The binder covers a patch of its target, a DUF3788 family protein from Phycisphaerae, where a helix bearing both charged and hydrophobic side chains lies beside a strand and several loops. The binder is a 94-residue minibinder that meets this surface mainly with its third and fourth helices. All structures and binding outcomes here come from computation, and none has been measured in an experiment.

Target sequence: MPKYAPPSKWTDEFNTPTIEELRKLVINDAKKAFDKAITKIEALGDIETRPHWYGEAWFWSVAFFAKDSEQPLAIVVPSPEDIMIATQLTHEFIDQLSTRRLKRFVRDGLELAMPPHDTDWAYWLIPTPNAVEDVMPVLKSKYNFYFKDS

Starting binder: QDVDEIIELVDEALERAIDRRRRGSHTSADVSLELAAAAPFLAGLPSHVARLFIRFLARDDDDDDDDDDPEDIRNWYLNLRRQIRRALARAARR

Predicted complex (target, then binder):
């Protein structure tokens, strides 16, 4: 899990913020991106959204859990001027993912998530709500691949 | 090594590339000159991060047919800068 350490007052594992309290860390267009990300990710299916502690790397963030999975589909890390959307990848998923229509910054994040970087995490800085739309095809594909009976 | 100084040099190089794309004055000779000027700090980057930086400067042709949208260029720039900053911070901790 890559270290990010965004500006946050929510740095205590034993002091859990609400989603609204995490939202208050985000300003301007990034706050619109935060709201849009929650709406779009929850619309993928049966999603449990809750605050989750990610240590010194991401502090308290918003995690989205599909079905009874112990691993989140995606994480939204709040920060004042952009959010970070993060998702964990596998070679199996990436090998079947169509990247032809993805924006460059989205494709770059996928490339850097795989070896030799050894992170297994794709993550993107999202300063505006439009950039949320650019990432959503990846999250939709991941949801369909792992969690949806299709 | 001074991580902040390298980041400043990276930022300046990226801004010049953005300006060149906006003006449509982007030649292979300009790319070669930019890469030569970047060589000292490219040596300080992990190869995978250096490749992304070179791709941005050289306008890598891997099917990007809409690179004149200012918002797309800004998102590309923002995320590339973050990847470089992270790579430099990881290297500094070793």
């Amino acid at each position: 899990m890559p270290k990010y350490a965004p500006p946050s007052k929510w740095t205590d594992e034993f002091n859990t913020p609400t989603i609204e309290e995490l939202r208050k860390l985000v300003i301007n267009d990034a706050k619109k991106a935060f709201d849009k990300a929650i709406t779009k990710i929850e619309a993928l299916g049966d999603i449990e959204t809750r605050p989750h502690w990610y240590g010194e790397a991401w502090f308290w963030s918003v995690a989205f859990f599909a079905k009874d999975s112990e691993q989140p589909l995606a994480i939204v890390v709040p920060s004042p001027e952009d959010i970070m959307i993060a998702t964990q990848l596998t070679h199996e998923f990436i090998d079947q993912l169509s990247t032809r229509r993805l924006k460059r910054f989205v494709r770059d994040g996928l490339e850097l998530a795989m070896p030799p970087h050894d992170t297994d995490w794709a993550y993107w800085l999202i300063p505006t709500p439009n950039a949320v739309e650019d990432v959503m095809p990846v999250l939709k594909s991941k949801y369909n691949f792992y969690f949806k009976d299709s | 090594q001074d991580v902040d100084e390298i980041i400043e040099l990276v930022d300046e190089a990226l801004e010049r590339a953005i300006d060149r794309r906006r003006r449509g004055s982007h030649t292979s000779a300009d790319v070669s000159l930019e890469l030569a000027a970047a060589a000292p700090f490219l040596a300080g980057l992990p190869s995978h991060v250096a490749r992304l930086f070179i791709r941005f400067l050289a306008r890598d042709d891997d099917d990007d047919d809409d690179d004149d949208d200012p918002e797309d260029i800004r998102n590309w720039y923002l995320n590339l800068r973050r990847q470089i900053r992270r790579a430099l911070a990881r290297a500094a901790r070793r």

Each design mutates the running best, initially the starting binder, and is compared with it.

## Design 1: L52F

L52F is predicted to be strongly deleterious. The binder's Leu52, in helix 3, packs against the target's Asp108 and Leu112, whereas the Phe variant has no reliable modelled pose. A rigid aromatic ring may be too bulky for the space between the helices.

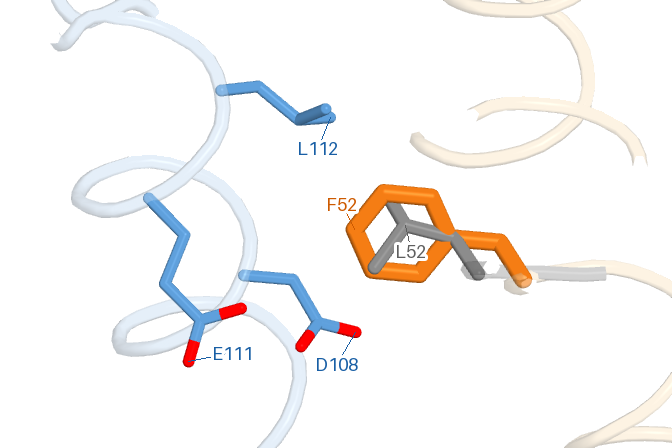
L52F near the target's Asp108, Glu111 and Leu112, with the old side chain gray, the new one orange and target residues blue. Here and below, any dashes link polar atoms that lie close in one sampled model; the text counts only contacts that most of the models share.

## Design 2: D64P

D64P is predicted to be neutral. Asp64, in a binder loop, packs against the target's Arg104 and forms a salt bridge with it, while Pro makes no lasting target contact. That ion pair seems dispensable, perhaps because the loop is flexible and exposed to water. The running best keeps Asp.

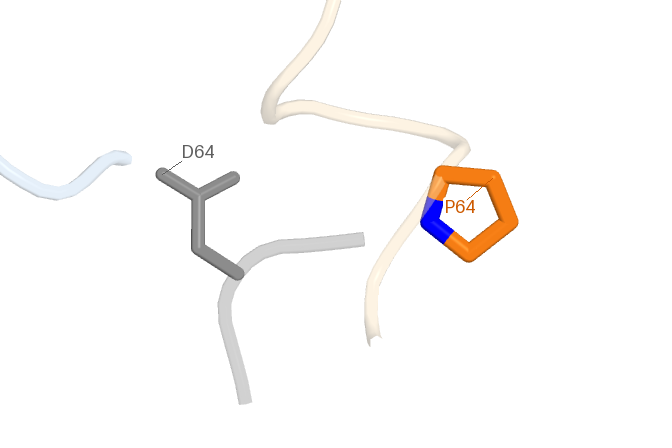
D64P, with the old binder overlaid on the new pose and no target residue near enough to draw.

## Design 3: L52Q

With L52Q, computed binding goes down sharply. Gln is close to Leu in size but puts a polar amide where the binder meets the target's Asp108 and Leu112, and the pose becomes uncertain. Together with the Phe result, this suggests the site needs both hydrophobicity and the right shape.

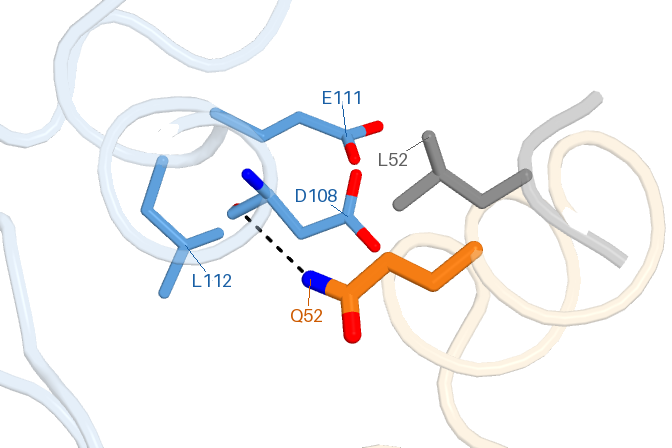
L52Q beside the target's Asp108, Glu111 and Leu112.

## Design 4: D60V

D60V is predicted to diminish binding greatly. The binder's Asp60 is a loop residue with no persistent target contact, yet the Val variant cannot be placed with confidence. The contacts do not explain this loss.

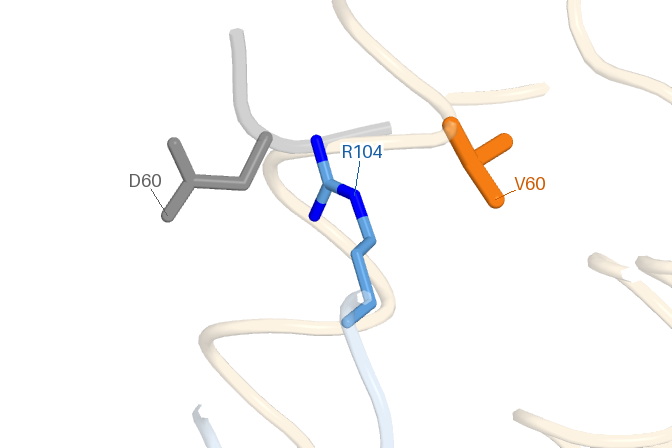
D60V overlaid on the earlier pose, with the target's Arg104.

## Design 5: R55L

Computed binding falls steeply with R55L. From helix 3, the binder's Arg55 forms salt bridges with the target's Asp108 and Glu111. Leu has neither the charge nor the reach to pair with these acids, which probably explains why no dependable pose emerges.

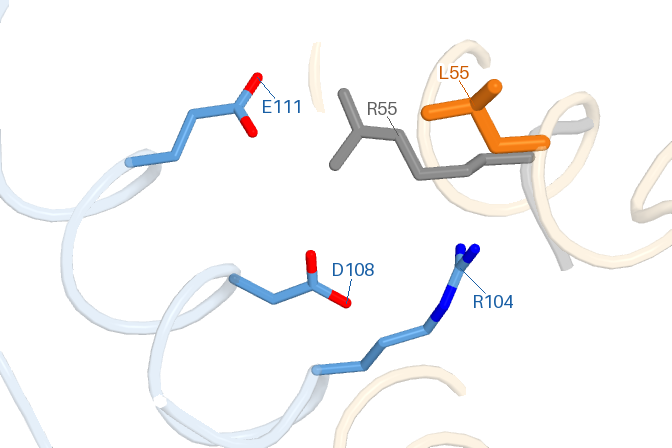
R55L overlaid on the earlier pose, with the target's Arg104, Asp108 and Glu111.

## Design 6: L78Q+R90Y

The pair L78Q+R90Y is predicted to be highly deleterious. In binder helix 4, Leu78 rests on the target's Leu125 and Pro127, while Arg90 only grazes its His117 and Thr119. The variant's pose is unresolved. Making a hydrophobic contact polar is a plausible cause, but the two mutations cannot be separated here.

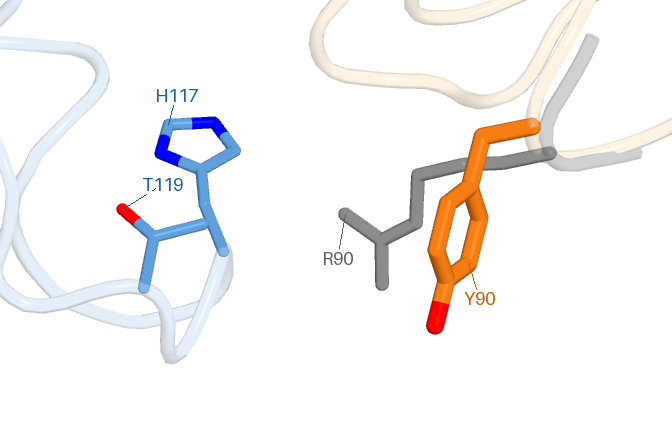
R90Y overlaid on the earlier pose, with the target's His117 and Thr119.

## Design 7: N79F

N79F makes computed binding go down a long way. The binder's Asn79, in helix 4, packs against the target's Phe105 and Leu125 and hydrogen bonds to the Leu125 backbone. Phe might seem suited to such hydrophobic neighbours, but it cannot make that bond and may crowd the site. No convincing pose is found.

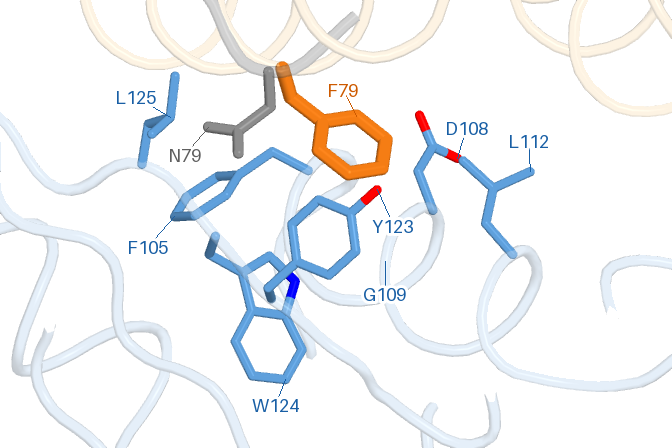
N79F overlaid on the earlier pose, with target residues including Phe105, Tyr123, Trp124 and Leu125.

## Design 8: N79G

N79G is also predicted to diminish binding severely. Gly removes the side chain that touches the target's Phe105 and bonds to its Leu125 backbone, and the complex is again poorly defined. Gly cannot crowd anything, so Asn probably contributes something of its own, though Gly may also loosen the helix.

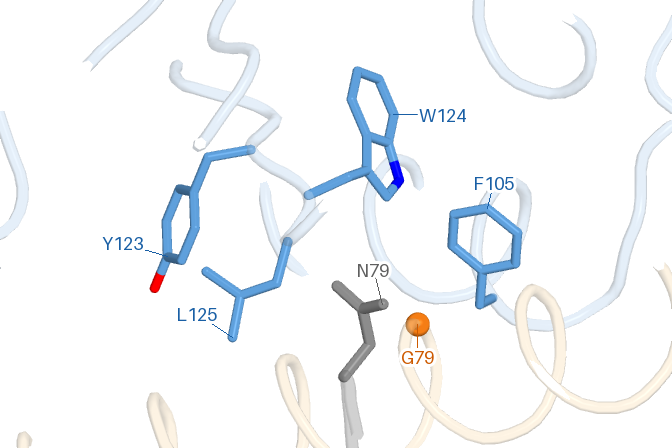
N79G overlaid on the earlier pose, with the target's Phe105, Tyr123, Trp124 and Leu125.

## Design 9: R82E

R82E is predicted to boost binding. The binder's Arg82, in helix 4, packs against the target's Tyr4 and Leu125, and Glu keeps only the Leu125 contact. No new salt bridge appears, so the contacts alone do not account for the gain. A negative charge may sit more comfortably near the target's Lys3. This design becomes the running best.

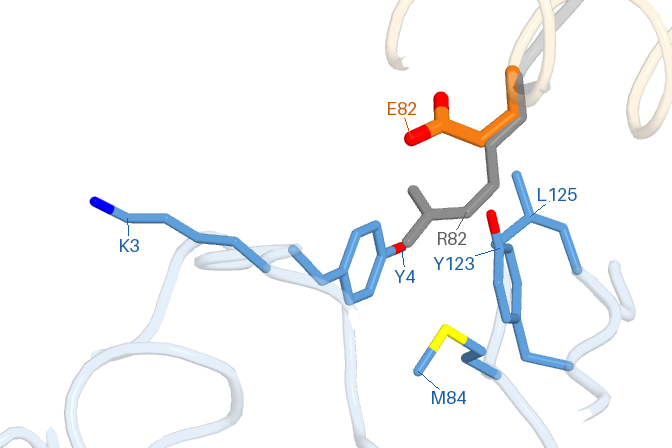
R82E with the target's Lys3, Tyr4, Met84, Tyr123 and Leu125.

## Design 10: W76I

Computed binding stays about level with W76I. In the running best, Trp76 of helix 4 packs against the target's Arg104 and Phe105 and hydrogen bonds to its Asp108. Ile retains the packing without the bond, and the binder's Asn79 loses touch with Phe105. Hydrophobic coverage appears to be enough at position 76, but the mutation is not carried forward.

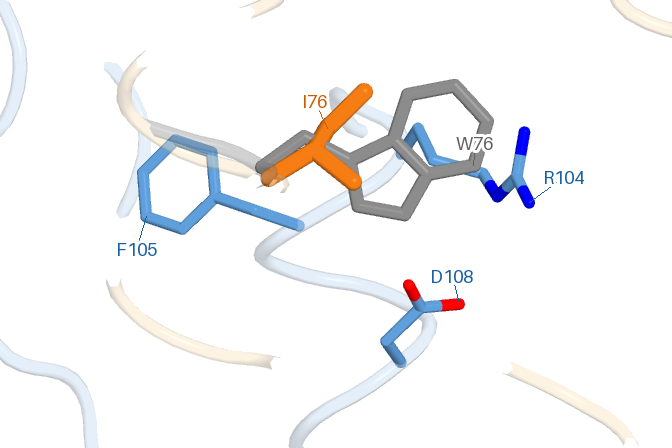
W76I beside the target's Arg104, Phe105 and Asp108.

## Design 11: N79L

N79L is predicted to be very deleterious. Leu roughly matches Asn in size and branching, but cannot hydrogen bond to the target's Leu125 backbone, and it yields no trustworthy pose. Like Phe and Gly, it lacks the amide, which strengthens the case that this polar group matters.

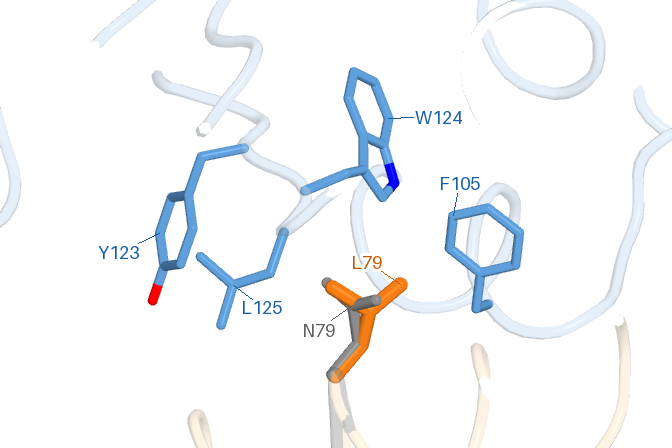
N79L overlaid on the earlier pose, with the target's Phe105, Tyr123, Trp124 and Leu125.

## Design 12: L78P

Under L78P, computed binding drops heavily. The binder gives up the Leu that lies against the target's Leu125 and Pro127, and its placement becomes doubtful. Pro also lacks the backbone NH that a helix needs, so the loss could reflect distortion of helix 4 as well as missing packing.

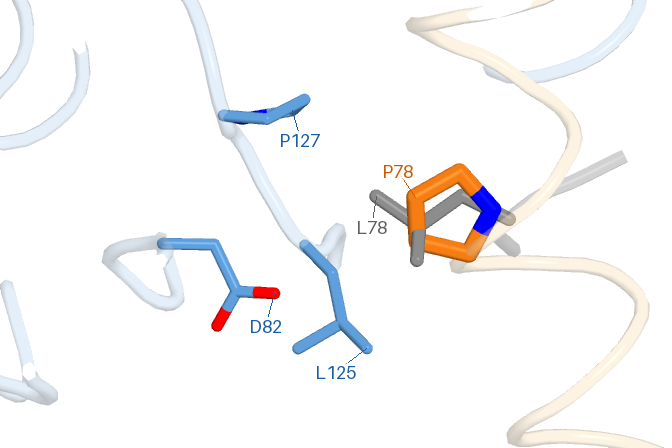
L78P near the target's Asp82, Leu125 and Pro127.

## Design 13: H48N

H48N is predicted to be beneficial. The binder's His48, in helix 3, packs against the target's Leu112 and His117 and hydrogen bonds to the latter. In this model Asn touches only Leu112. A smaller polar side chain may fit this edge more easily, although the contacts give no clear reason. H48N joins R82E in the running best.

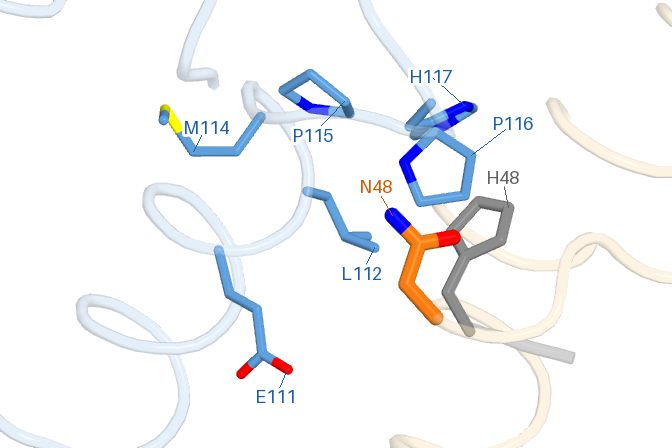
H48N with target residues including Glu111, Leu112 and His117.

## Design 14: Y77K

Y77K is predicted to diminish binding substantially. The binder's Tyr77, in helix 4, has no stable contact with the target, so interface contacts cannot explain why the Lys variant lacks a reliable pose. The ring may support the binder's own fold, holding its neighbours in place.

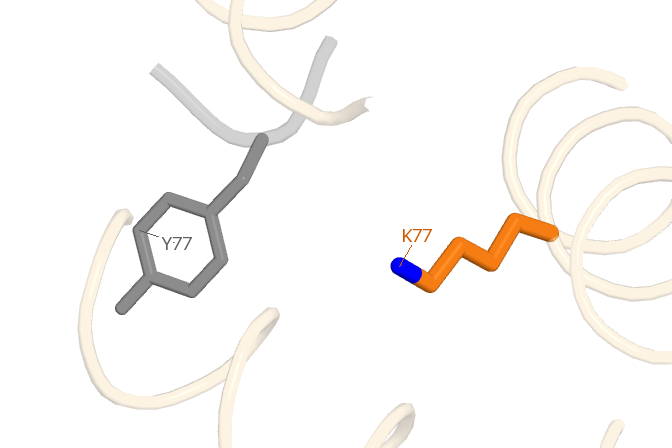
Y77K overlaid on the earlier pose, with no target residue near enough to draw.

## Design 15: S47G+N79Q

Computed binding goes far down with S47G+N79Q, and the pose is uncertain. The binder's Ser47, in helix 3, makes no consistent target contact. Gln at 79 keeps an amide but is a carbon longer, which could misalign the bond to the target's Leu125 backbone. That fits the other substitutions of Asn79, though Gly at 47 may contribute.

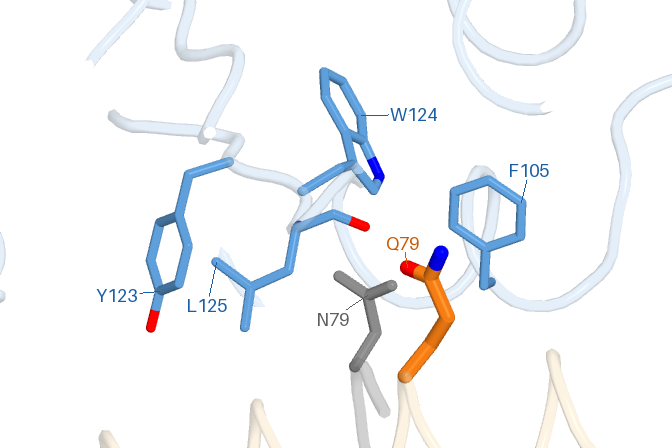
N79Q overlaid on the earlier pose, with the target's Phe105, Tyr123, Trp124 and Leu125.

## Design 16: R51M+E82K

Together, R51M+E82K are predicted to be strongly deleterious, leaving no well-defined complex. Met cannot replace the salt bridge from Arg51, in binder helix 3, to the target's Glu111. Lys restores a positive charge where the binder's Glu82 lies against the target's Leu125. Harm there would agree with Glu outperforming Arg, but either mutation or both could be responsible.

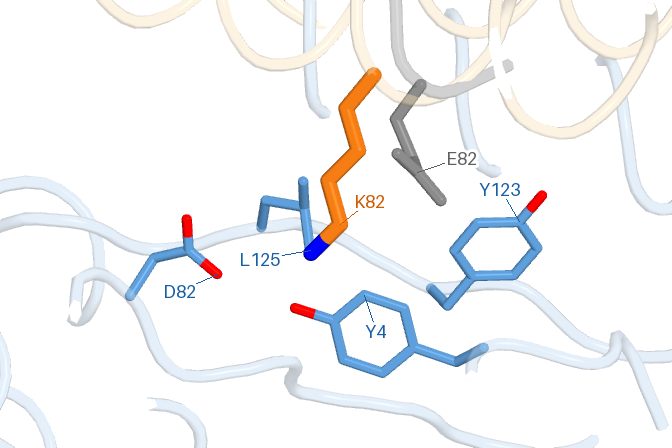
E82K overlaid on the earlier pose, with the target's Tyr4, Asp82, Tyr123 and Leu125.

## Design 17: E8R+Q83A

With E8R+Q83A, computed binding goes up. Position 8, in binder helix 1, has no regular target contact as Glu or Arg. Gln83, in helix 4, packs against the target's Leu112 and Tyr123 and hydrogen bonds to Tyr123, whereas Ala just brushes Leu112. The binder's Arg86 also loses a hydrogen bond to the target's Lys3 backbone. These losses do not explain the gain, and neither mutation can be credited alone. Both enter the running best.

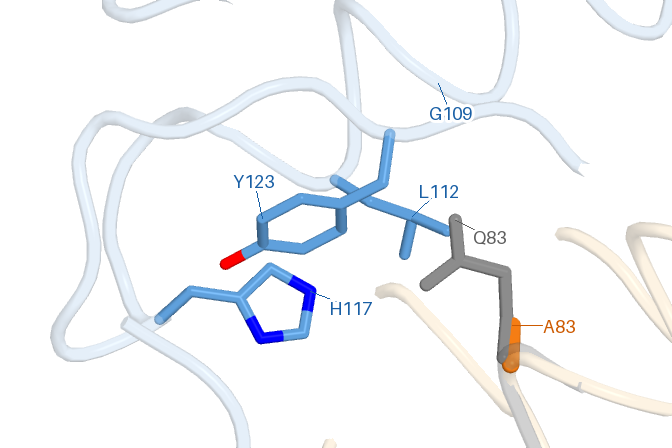
Q83A with the target's Gly109, Leu112, His117 and Tyr123.

## The overall best

Design 17 is the best overall, carrying E8R+H48N+R82E+Q83A. Its predicted binding is far better than that of the starting binder, and its interface is modelled with confidence.

Final binder: QDVDEIIRLVDEALERAIDRRRRGSHTSADVSLELAAAAPFLAGLPSNVARLFIRFLARDDDDDDDDDDPEDIRNWYLNLREAIRRALARAARR

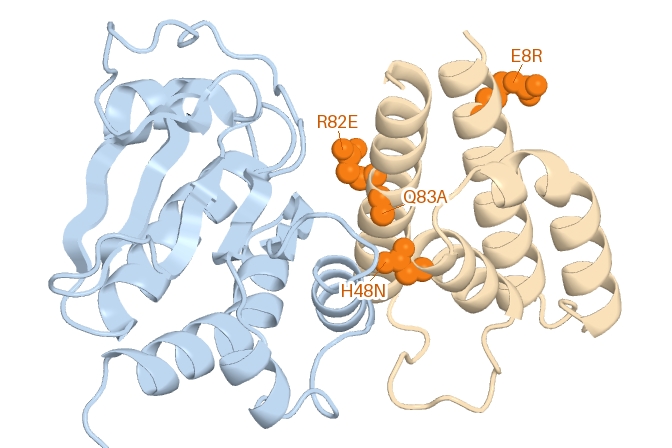
The final complex, with the target pale blue, the binder pale orange and side chains that differ from the start as orange spheres.

## What this target wants

On binder helix 3, the predictions favor a medium aliphatic side chain, Leu52, against the target's Leu112, and Arg55 paired with its Asp108 and Glu111. Arg51 also pairs with Glu111, though it was never changed alone. At 48 they favor the small, polar Asn, which in the final model hydrogen bonds to the target's His117.

On helix 4, they favor Asn79 bonded to the target's Leu125 backbone, Leu78 against its Leu125 and Pro127, and Glu over Arg at 82. Position 76 accepts either Trp or Ile over the target's Arg104 and Phe105, and Ala83 does well alongside Arg8. In the final model, the binder's Glu71 also bonds to the target's Thr128 and Asn130, Asp72 pairs with Lys103, and Arg90 with Asp118, but none was tested alone.

The predictions argue against aromatic or polar replacements at 52, removing the charge at 55, Pro at 78 and replacing Asn79. They also favor keeping the binder's Asp60 and Tyr77, even though neither makes steady contact with the target.